A nanobody against a bacterial phosphohydrolase

The surface this nanobody covers on its target, a bacterial phosphohydrolase, is made of short strands and neighbouring loops. Aromatic and aliphatic side chains lie next to a polar stretch of chain, with the target's cysteine-bearing tail close by. All structures here are computed, and each change in binding reflects how a prediction rates that variant's interface, with nothing measured.

The target sequence is: MSEVPLTSTVTCPNCGKKTEETMPEDSCQYFWECPHCGEVLKAKQEDCCVFCSYGDTACPPVQQDQHCC

The starting nanobody is: QVQLVESGGGLVQAGGSLRLSCAASGRTDSISIMGWFRQAPGKEREIVGAILLEYGLTYYADSVRGRVTISRDYAQNTVYLQMNSLKPEDTAVYYCAAGVNALGGDIHRDSEYDYWGQGTQVTVSS

Co-folded model of the target and the binder:
Amino acid sequence: MSEVPLTSTVTCPNCGKKTEETMPEDSCQYFWECPHCGEVLKAKQEDCCVFCSYGDTACPPVQQDQHCC
Amino acid sequence: QVQLVESGGGLVQAGGSLRLSCAASGRTDSISIMGWFRQAPGKEREIVGAILLEYGLTYYADSVRGRVTISRDYAQNTVYLQMNSLKPEDTAVYYCAAGVNALGGDIHRDSEYDYWGQGTQVTVSS
């Protein structure tokens, strides 16, 4: 069995604050709203999910070598 | 309660351009995202791109990046798909879709969209 972390700490590029998020197990979240400042982000051009772009842990599909974009 | 009507499809030569329109009517105040999908014969329906309406943020699939632009007309509740440098492989039925919650969802999945248009045929001849 593989273990797949489901949490990621997202750093908001607008306000700099960190938020621990529970990631979807089998999908790629592209947009994220910062709970501290309200700024809505999209994943960077080279990434398919916001957790790959701004989090400390990739989303579960990417961790499992799945295409999510 | 939401109706989506696509227009602007048709036959175009390779290398040409085409603009699709999606007019939304009905109870549109809850719509947060609109997407464009396409389905070629014998293939699965795939996302072309999407726009998060309130914020104006866009997504484009890699297969079309650099060749398409999604925009909106706030006055007419209309979203556009401008397609340039069209190729025969762009031939497909193009669908407009609308959803109520895109934050936290997977915008690539058609199950994230609650309302769908009937589709408009785009045919790119060589």
């Amino acid at each position: 069995m593989s273990e797949v972390p489901l949490t990621s700490t997202v750093t908001c590029p607008n306000c700099g604050k960190k938020t621990e998020e529970t990631m979807p197990e089998d999908s790629c979240q592209y947009f994220w709203e910062c709970p501290h400042c309200g700024e809505v982000l999209k994943a960077k051009q080279e990434d398919c999910c916001v957790f790959c772009s701004y989090g400390d842990t990739a989303c579960p599909p990417v961790q499992q070598d799945q295409h999510c974009c | 309660q939401v109706q989506l009507v696509e227009s602007g499809g048709g036959l175009v030569q390779a290398g040409g351009s085409l603009r699709l329109s999606c007019a939304a009517s009905g109870r549109t105040d809850s719509i947060s995202i609109m997407g464009w999908f396409r389905q070629a014969p014998g293939k699965e329906r795939e996302i072309v791109g999407a726009i998060l309406l309130e914020y104006g943020l866009t997504y484009y699939a890699d297969s079309v990046r650099g060749r398409v632009t999604i925009s909106r007309d706030y006055a007419q509740n209309t979203v556009y798909l401008q397609m340039n440098s069209l190729k025969p492989e762009d031939t497909a039925v193009y669908y407009c879709a609308a959803g109520v919650n895109a934050l936290g969802g997977d915008i690539h999945r058609d199950s994230e969209y609650d309302y769908w248009g009937q589709g408009t045929q785009v045919t790119v001849s060589s």

Residues are numbered sequentially along each chain, without an antibody numbering scheme. At the start, the binder's CDR2 loop lies against target Y30, F31, V40 and K42. Its CDR3 loop runs along target D26 to F31 and also reaches E33 and C69. Each step makes one or more substitutions in the current lead, the best design so far, and is judged against it.

Step 1 tests Y55F, and the variant is predicted to bind less strongly than the current lead. Binder Y55, in CDR2, rests against target V40, but with phenylalanine there the complex cannot be modelled reliably. The substitution removes only a hydroxyl and keeps a ring that ought to suit a valine, so the contact with V40 does not explain the loss.

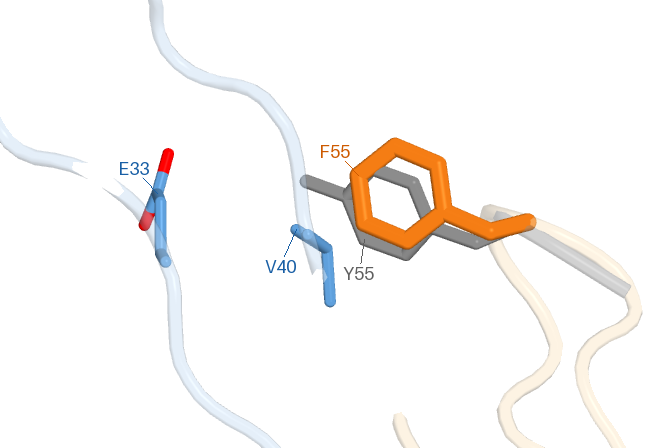
Y55F laid onto the earlier design's pose near target E33 and V40, with the old side chain gray, the new one orange and the target's residues blue. Each close-up shows one of several predicted models, with close polar atoms joined by dashes; a bond that most other predictions lack is treated as absent in the text.

Step 2 is L57F, and the computed call is worse. Binder L57, also in CDR2, touches both F31 and V40 on the target, while the variant has no dependable placement. Phenylalanine is hydrophobic too, but its larger, rigid ring may not fit the space that leucine fills. The starting design remains the lead.

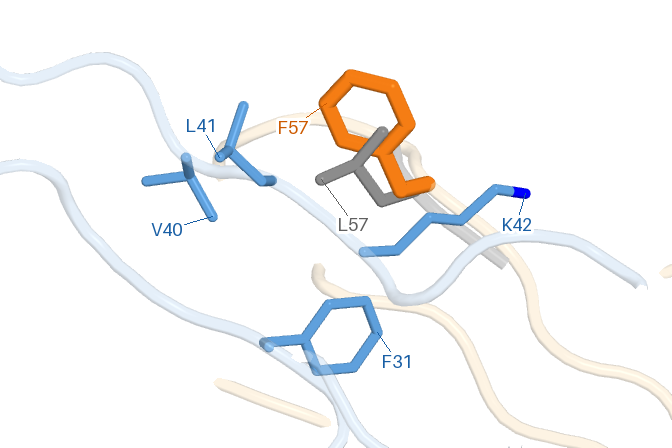
L57F laid onto the earlier design's pose, with target F31, V40, L41 and K42.

In step 3, G104S strengthens the modelled interaction with the target. This CDR3 position only grazes target P24 and Q29, both before and after, so the contacts offer no clear reason. Serine allows fewer backbone shapes than glycine and might steady the loop. G104S is carried forward.

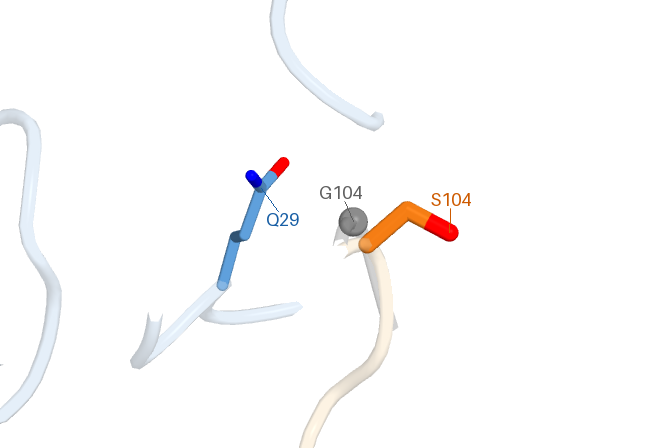
G104S in close-up beside target Q29.

With S32K + H108F in place at step 4, the binder is predicted to outperform the current lead. Binder position 32, in CDR1, makes no lasting contact as either serine or lysine. In CDR3, H108 touches only target C69, whereas F108 lies against C28, Y30, C48, C68 and C69. A nonpolar ring is a natural partner for cysteine sulfurs and a tyrosine, which makes F108 the likelier source of the gain, though neither substitution is tested alone. Both join the lead.

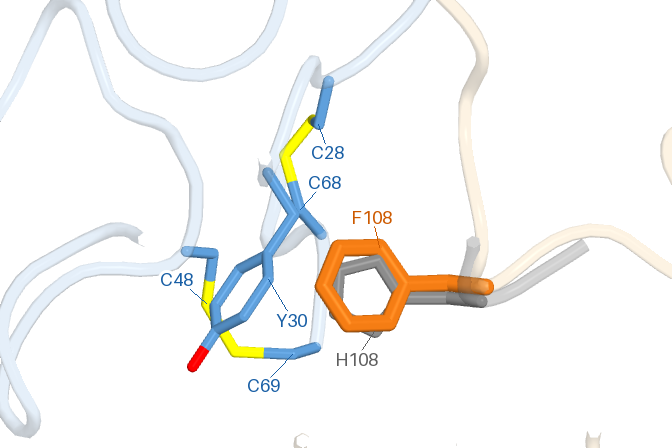
H108F among target C28, Y30, C48, C68 and C69.

Step 5 assesses L103I + D106T + R109S, and the variant is expected to bind far less strongly than the current lead. These CDR3 residues all hold the target's polar stretch. In the lead, the backbone of L103 hydrogen bonds to target Q29. Binder D106 sits against target S27 and C28 and bonds to the C28 backbone, and R109 touches S27 and bonds to the D26 backbone. The variant yields no trustworthy complex. Threonine and serine may be too short to keep those bonds, but the blame cannot be divided among the substitutions.

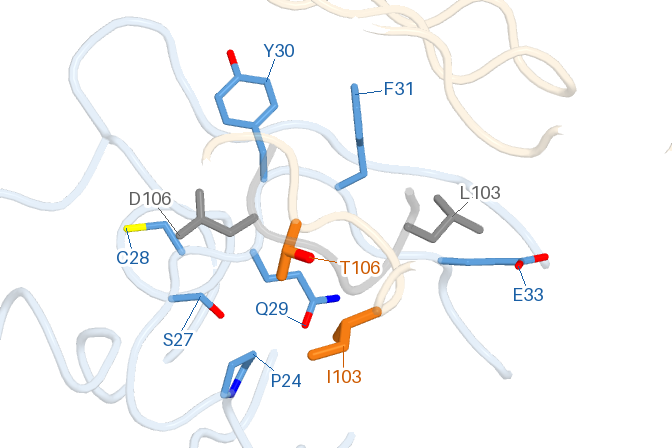
D106T and L103I beside target P24, S27, C28, Q29, Y30, F31 and E33.

Step 6 is T58I, and the prediction shows about no difference. Binder position 58, in CDR2, hydrogen bonds to target K42 through its backbone, which isoleucine does just as threonine does. The neighbouring binder Y59 loses its contact with target C69, at no evident cost. The lead keeps its threonine.

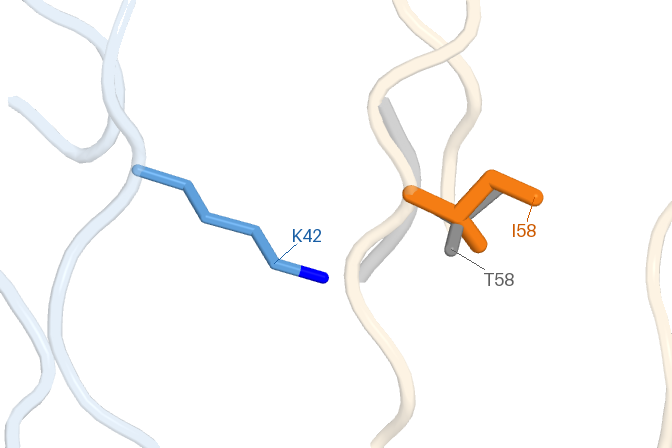
T58I in close-up beside target K42.

In step 7, R109T weakens the predicted interaction. Arginine reaches the backbone of target D26 and lies along S27, while threonine makes no steady contact. Binder D106 also loses its hydrogen bond and its contact with target C28. A long side chain at 109 therefore seems to help hold this part of CDR3 against the target, and R109 stays.

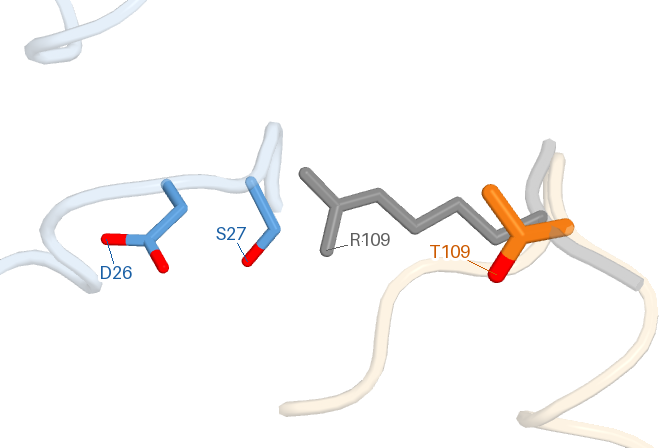
R109T near target D26 and S27.

With I107P in place at step 8, the binder falls far short of the current lead in the prediction. Binder I107, in CDR3, nestles against the target's aromatic pair, Y30 and F31, and the proline variant finds no convincing position on the target. Proline offers less hydrophobic reach, removes a backbone NH and constrains the loop, any of which could disturb the fit.

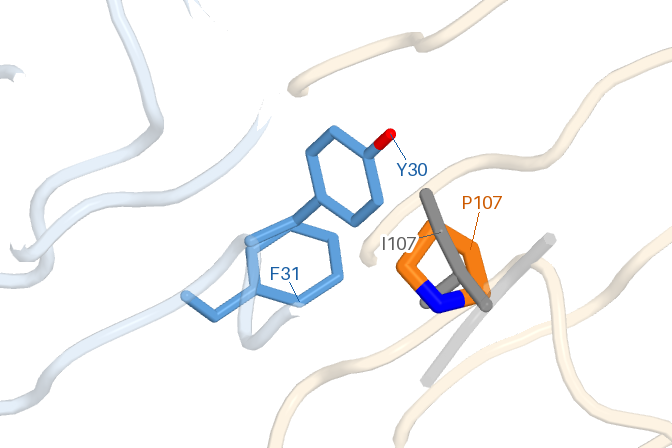
I107P next to target Y30 and F31.

Step 9 tests G99I, and the variant is predicted to bind more strongly than the current lead. Neither residue at this position near the start of CDR3 has a steady contact with the target. The changes appear elsewhere: binder I33, in CDR1, now meets target F31, and binder L103 settles against target F31 and W32. The isoleucine probably acts indirectly, supporting the loops so that other hydrophobic side chains reach the aromatic patch. G99I is carried forward.

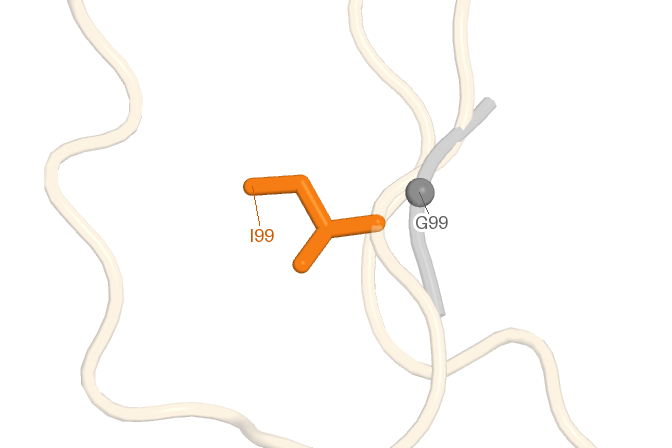
G99I in close-up, with no target residue near enough to be drawn.

Step 10 is L103M + S104G, and the computed call is much worse. In the lead, L103 covers target F31 and W32, and S104 now rests against target Q29. With both replaced, the binder cannot be placed with any certainty. Returning to glycine undoes the favorable substitution from step 3, and flexible methionine may fit the rings less snugly than leucine, but their separate effects are unknown.

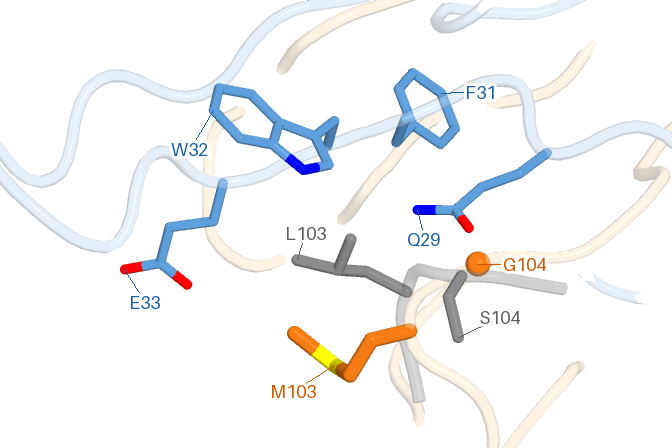
L103M + S104G laid onto the earlier design's pose, with target Q29, F31, W32 and E33.

In step 11, L52M + Y55V + S104I greatly weakens the modelled interaction. The lead has CDR2 residues L52 on target F31 and Y55 on target V40, along with S104 on target Q29, and the variant gives no reliable arrangement to compare. Valine has much less reach than tyrosine, isoleucine puts a bulky nonpolar group beside a polar glutamine, and methionine changes the shape presented to F31. Any of these could contribute.

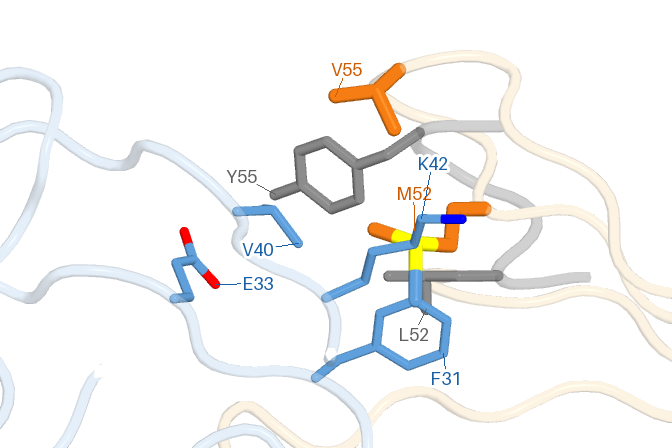
Y55V and L52M near target F31, E33, V40 and K42.

With L57I + I107Y in place at step 12, the binder is expected to underperform the current lead by a wide margin. Binder L57 by now spans target F31, V40 and L41, while I107 lies on Y30 and F31. The variant's placement is too uncertain to read. Both substitutions reshape side chains that meet F31, one by moving a branch and the other by adding a ring, so a poor fit around that residue is plausible.

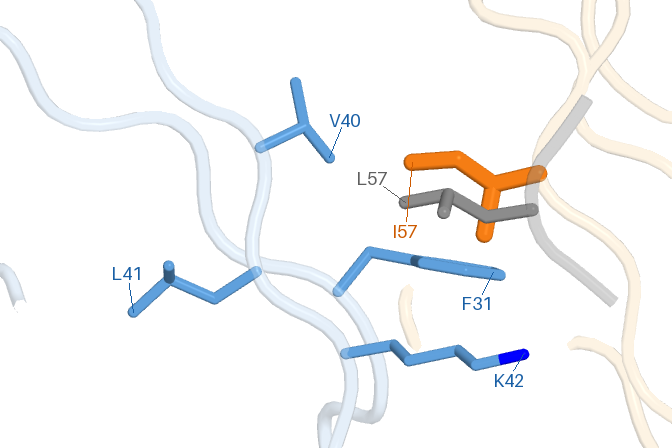
L57I beside target F31, V40, L41 and K42.

Step 13 assesses T58I again, now in a lead that carries I99, and the variant is predicted to bind about as strongly as that lead. The backbone hydrogen bond to target K42 survives once more, consistent with a contact that depends little on which of these side chains is attached. The lead is unchanged.

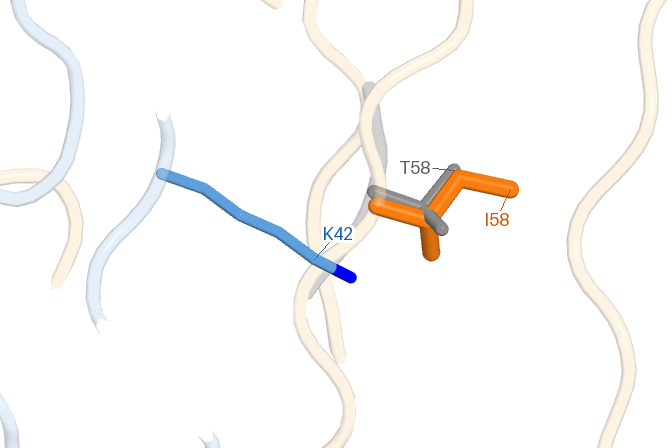
T58I and the neighbouring target residue K42.

Step 14 is T58I + Y59W + R109K, and the computed call is better. Each position keeps its partners. Binder I58 bonds through its backbone to target K42, W59 lies on target Y30 and C69 as the tyrosine did, and K109 bonds to the target's D26 backbone. Tryptophan may cover its partners more fully, and lysine retains the length and positive charge that threonine lacked. Since T58I alone makes little difference, the gain probably involves one or both of the others, though the contacts do not say which. All three are carried forward.

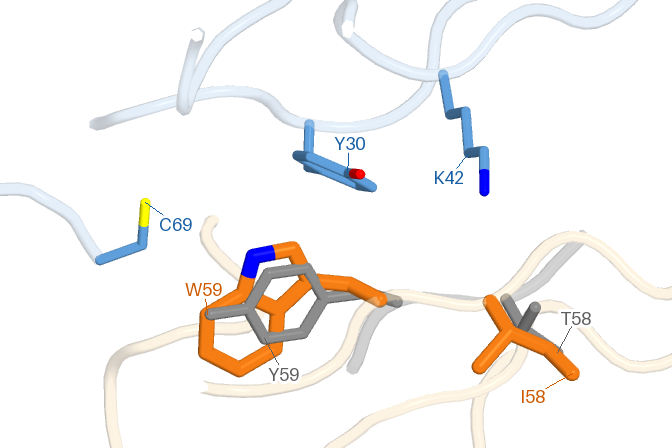
Y59W and T58I with target Y30, K42 and C69.

In step 15, I58T + I107V + F108R sharply weakens the predicted interaction, and no credible complex emerges. Threonine at 58 made the backbone bond to target K42 in earlier leads, so it is the least likely cause. Valine trims the side chain that meets target Y30 and F31, and arginine brings a charge into the largely nonpolar cluster of cysteines and Y30 that surrounds binder F108. Either or both could be responsible.

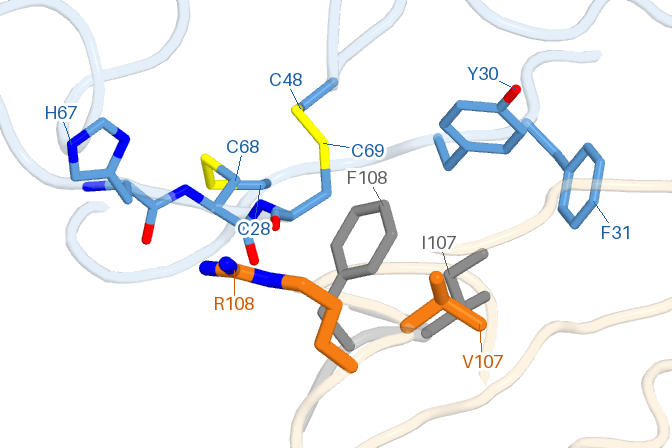
F108R and I107V laid onto the earlier design's pose, with target C28, Y30, F31, C48, H67, C68 and C69.

With F108L in place at step 16, the binder is predicted to fall well behind the current lead. The phenylalanine touches target C28, Y30, C48, C68 and C69, whereas the leucine variant has no settled position on the target. Hydrophobicity alone is apparently not enough here. Given that histidine also belonged to a weaker design, the site seems to favor a ring that is both broad and nonpolar.

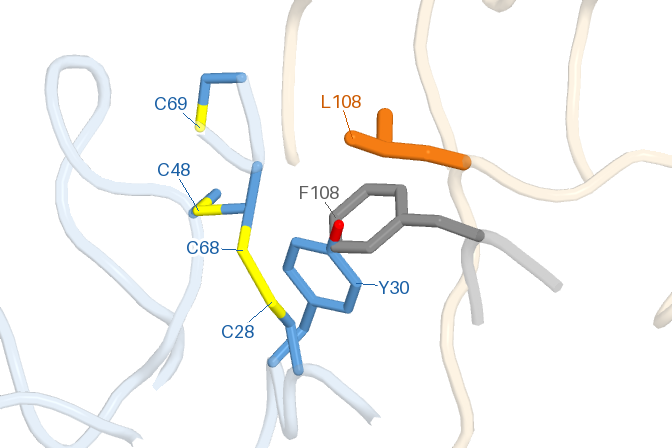
F108L among target C28, Y30, C48, C68 and C69.

Step 17 tests L52F, and the variant is expected to bind far less strongly than the current lead. Binder F52 keeps the leucine's contact with target F31 and extends to V40, but binder L103 loses its hold on target F31 and W32. The larger ring may crowd CDR3 away from the aromatic patch, giving up contacts that appeared with the improvement in step 9.

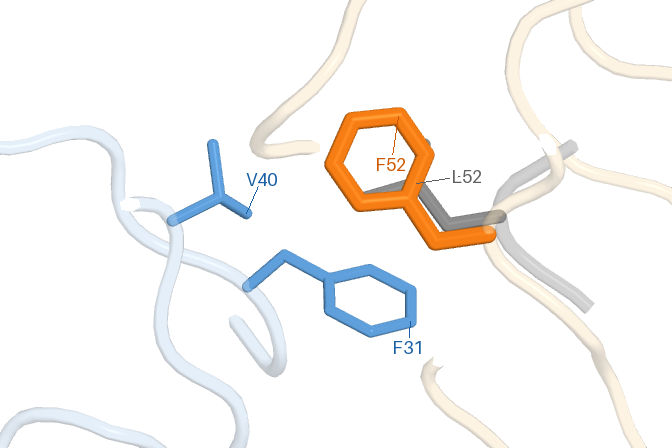
L52F next to target F31 and V40.

Step 18 is D106Y, and the computed call is much worse. Tyrosine keeps the aspartate's contacts with target S27 and C28, adds P24 and Q29, and hydrogen bonds to Q29. Binder G105 also gains a backbone-to-backbone bond with target Y30. However, the bond from position 106 to the C28 backbone disappears, binder L57 leaves target L41, and binder L103 again leaves F31 and W32. The bulky ring seems to shift the binder into a poorer fit despite the new contacts.

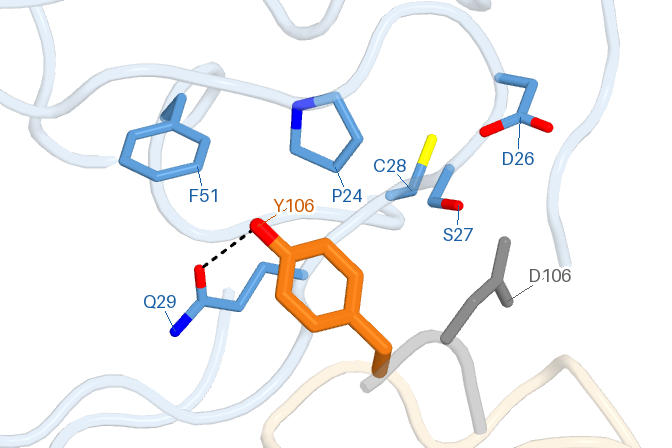
D106Y with target P24, D26, S27, C28, Q29 and F51.

The best design overall is the lead from step 14, which carries S32K + T58I + Y59W + G99I + G104S + H108F + R109K. It is predicted to bind far better than the starting nanobody, and its interface is modelled with confidence.

Its sequence is: QVQLVESGGGLVQAGGSLRLSCAASGRTDSIKIMGWFRQAPGKEREIVGAILLEYGLIWYADSVRGRVTISRDYAQNTVYLQMNSLKPEDTAVYYCAAIVNALSGDIFKDSEYDYWGQGTQVTVSS

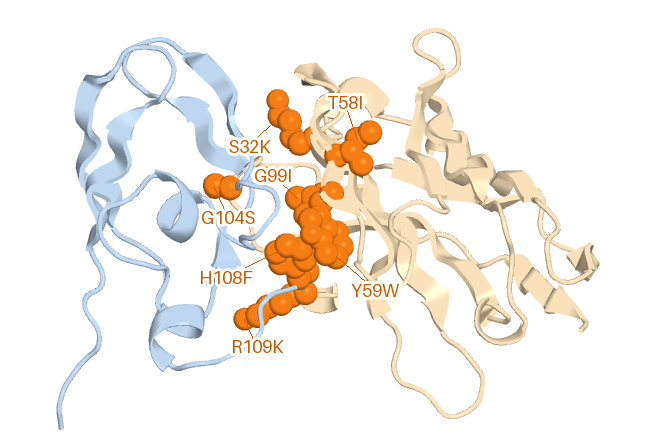
The whole final complex, with the target pale blue, the binder pale orange and the side chains that differ from the start shown as orange spheres.

Against this target, the predictions favor closely fitted aliphatic side chains around F31, supplied by binder I33, L52, L57, L103 and I107, with L57 extending toward target V40, L41 and K42. They favor aromatic residues on either side: tyrosine at binder 55 against target V40, phenylalanine at 108 among the target's cysteines and Y30, and tryptophan at 59, as part of the best combination, against Y30 and C69. Along the polar stretch they favor aspartate at 106 and a long, basic residue at 109, bonding to the backbones of target C28 and D26. Serine at 104 and isoleucine at 99 both do better than glycine, perhaps by shaping CDR3, while position 58 binds through its backbone and accepts threonine or isoleucine.

The predictions argue against phenylalanine at binder 52, 55 or 57, tyrosine at 106, proline at 107, leucine at 108 and threonine at 109. They also warn against gaining contacts at the expense of existing ones, particularly when binder L103 is drawn away from target F31 and W32.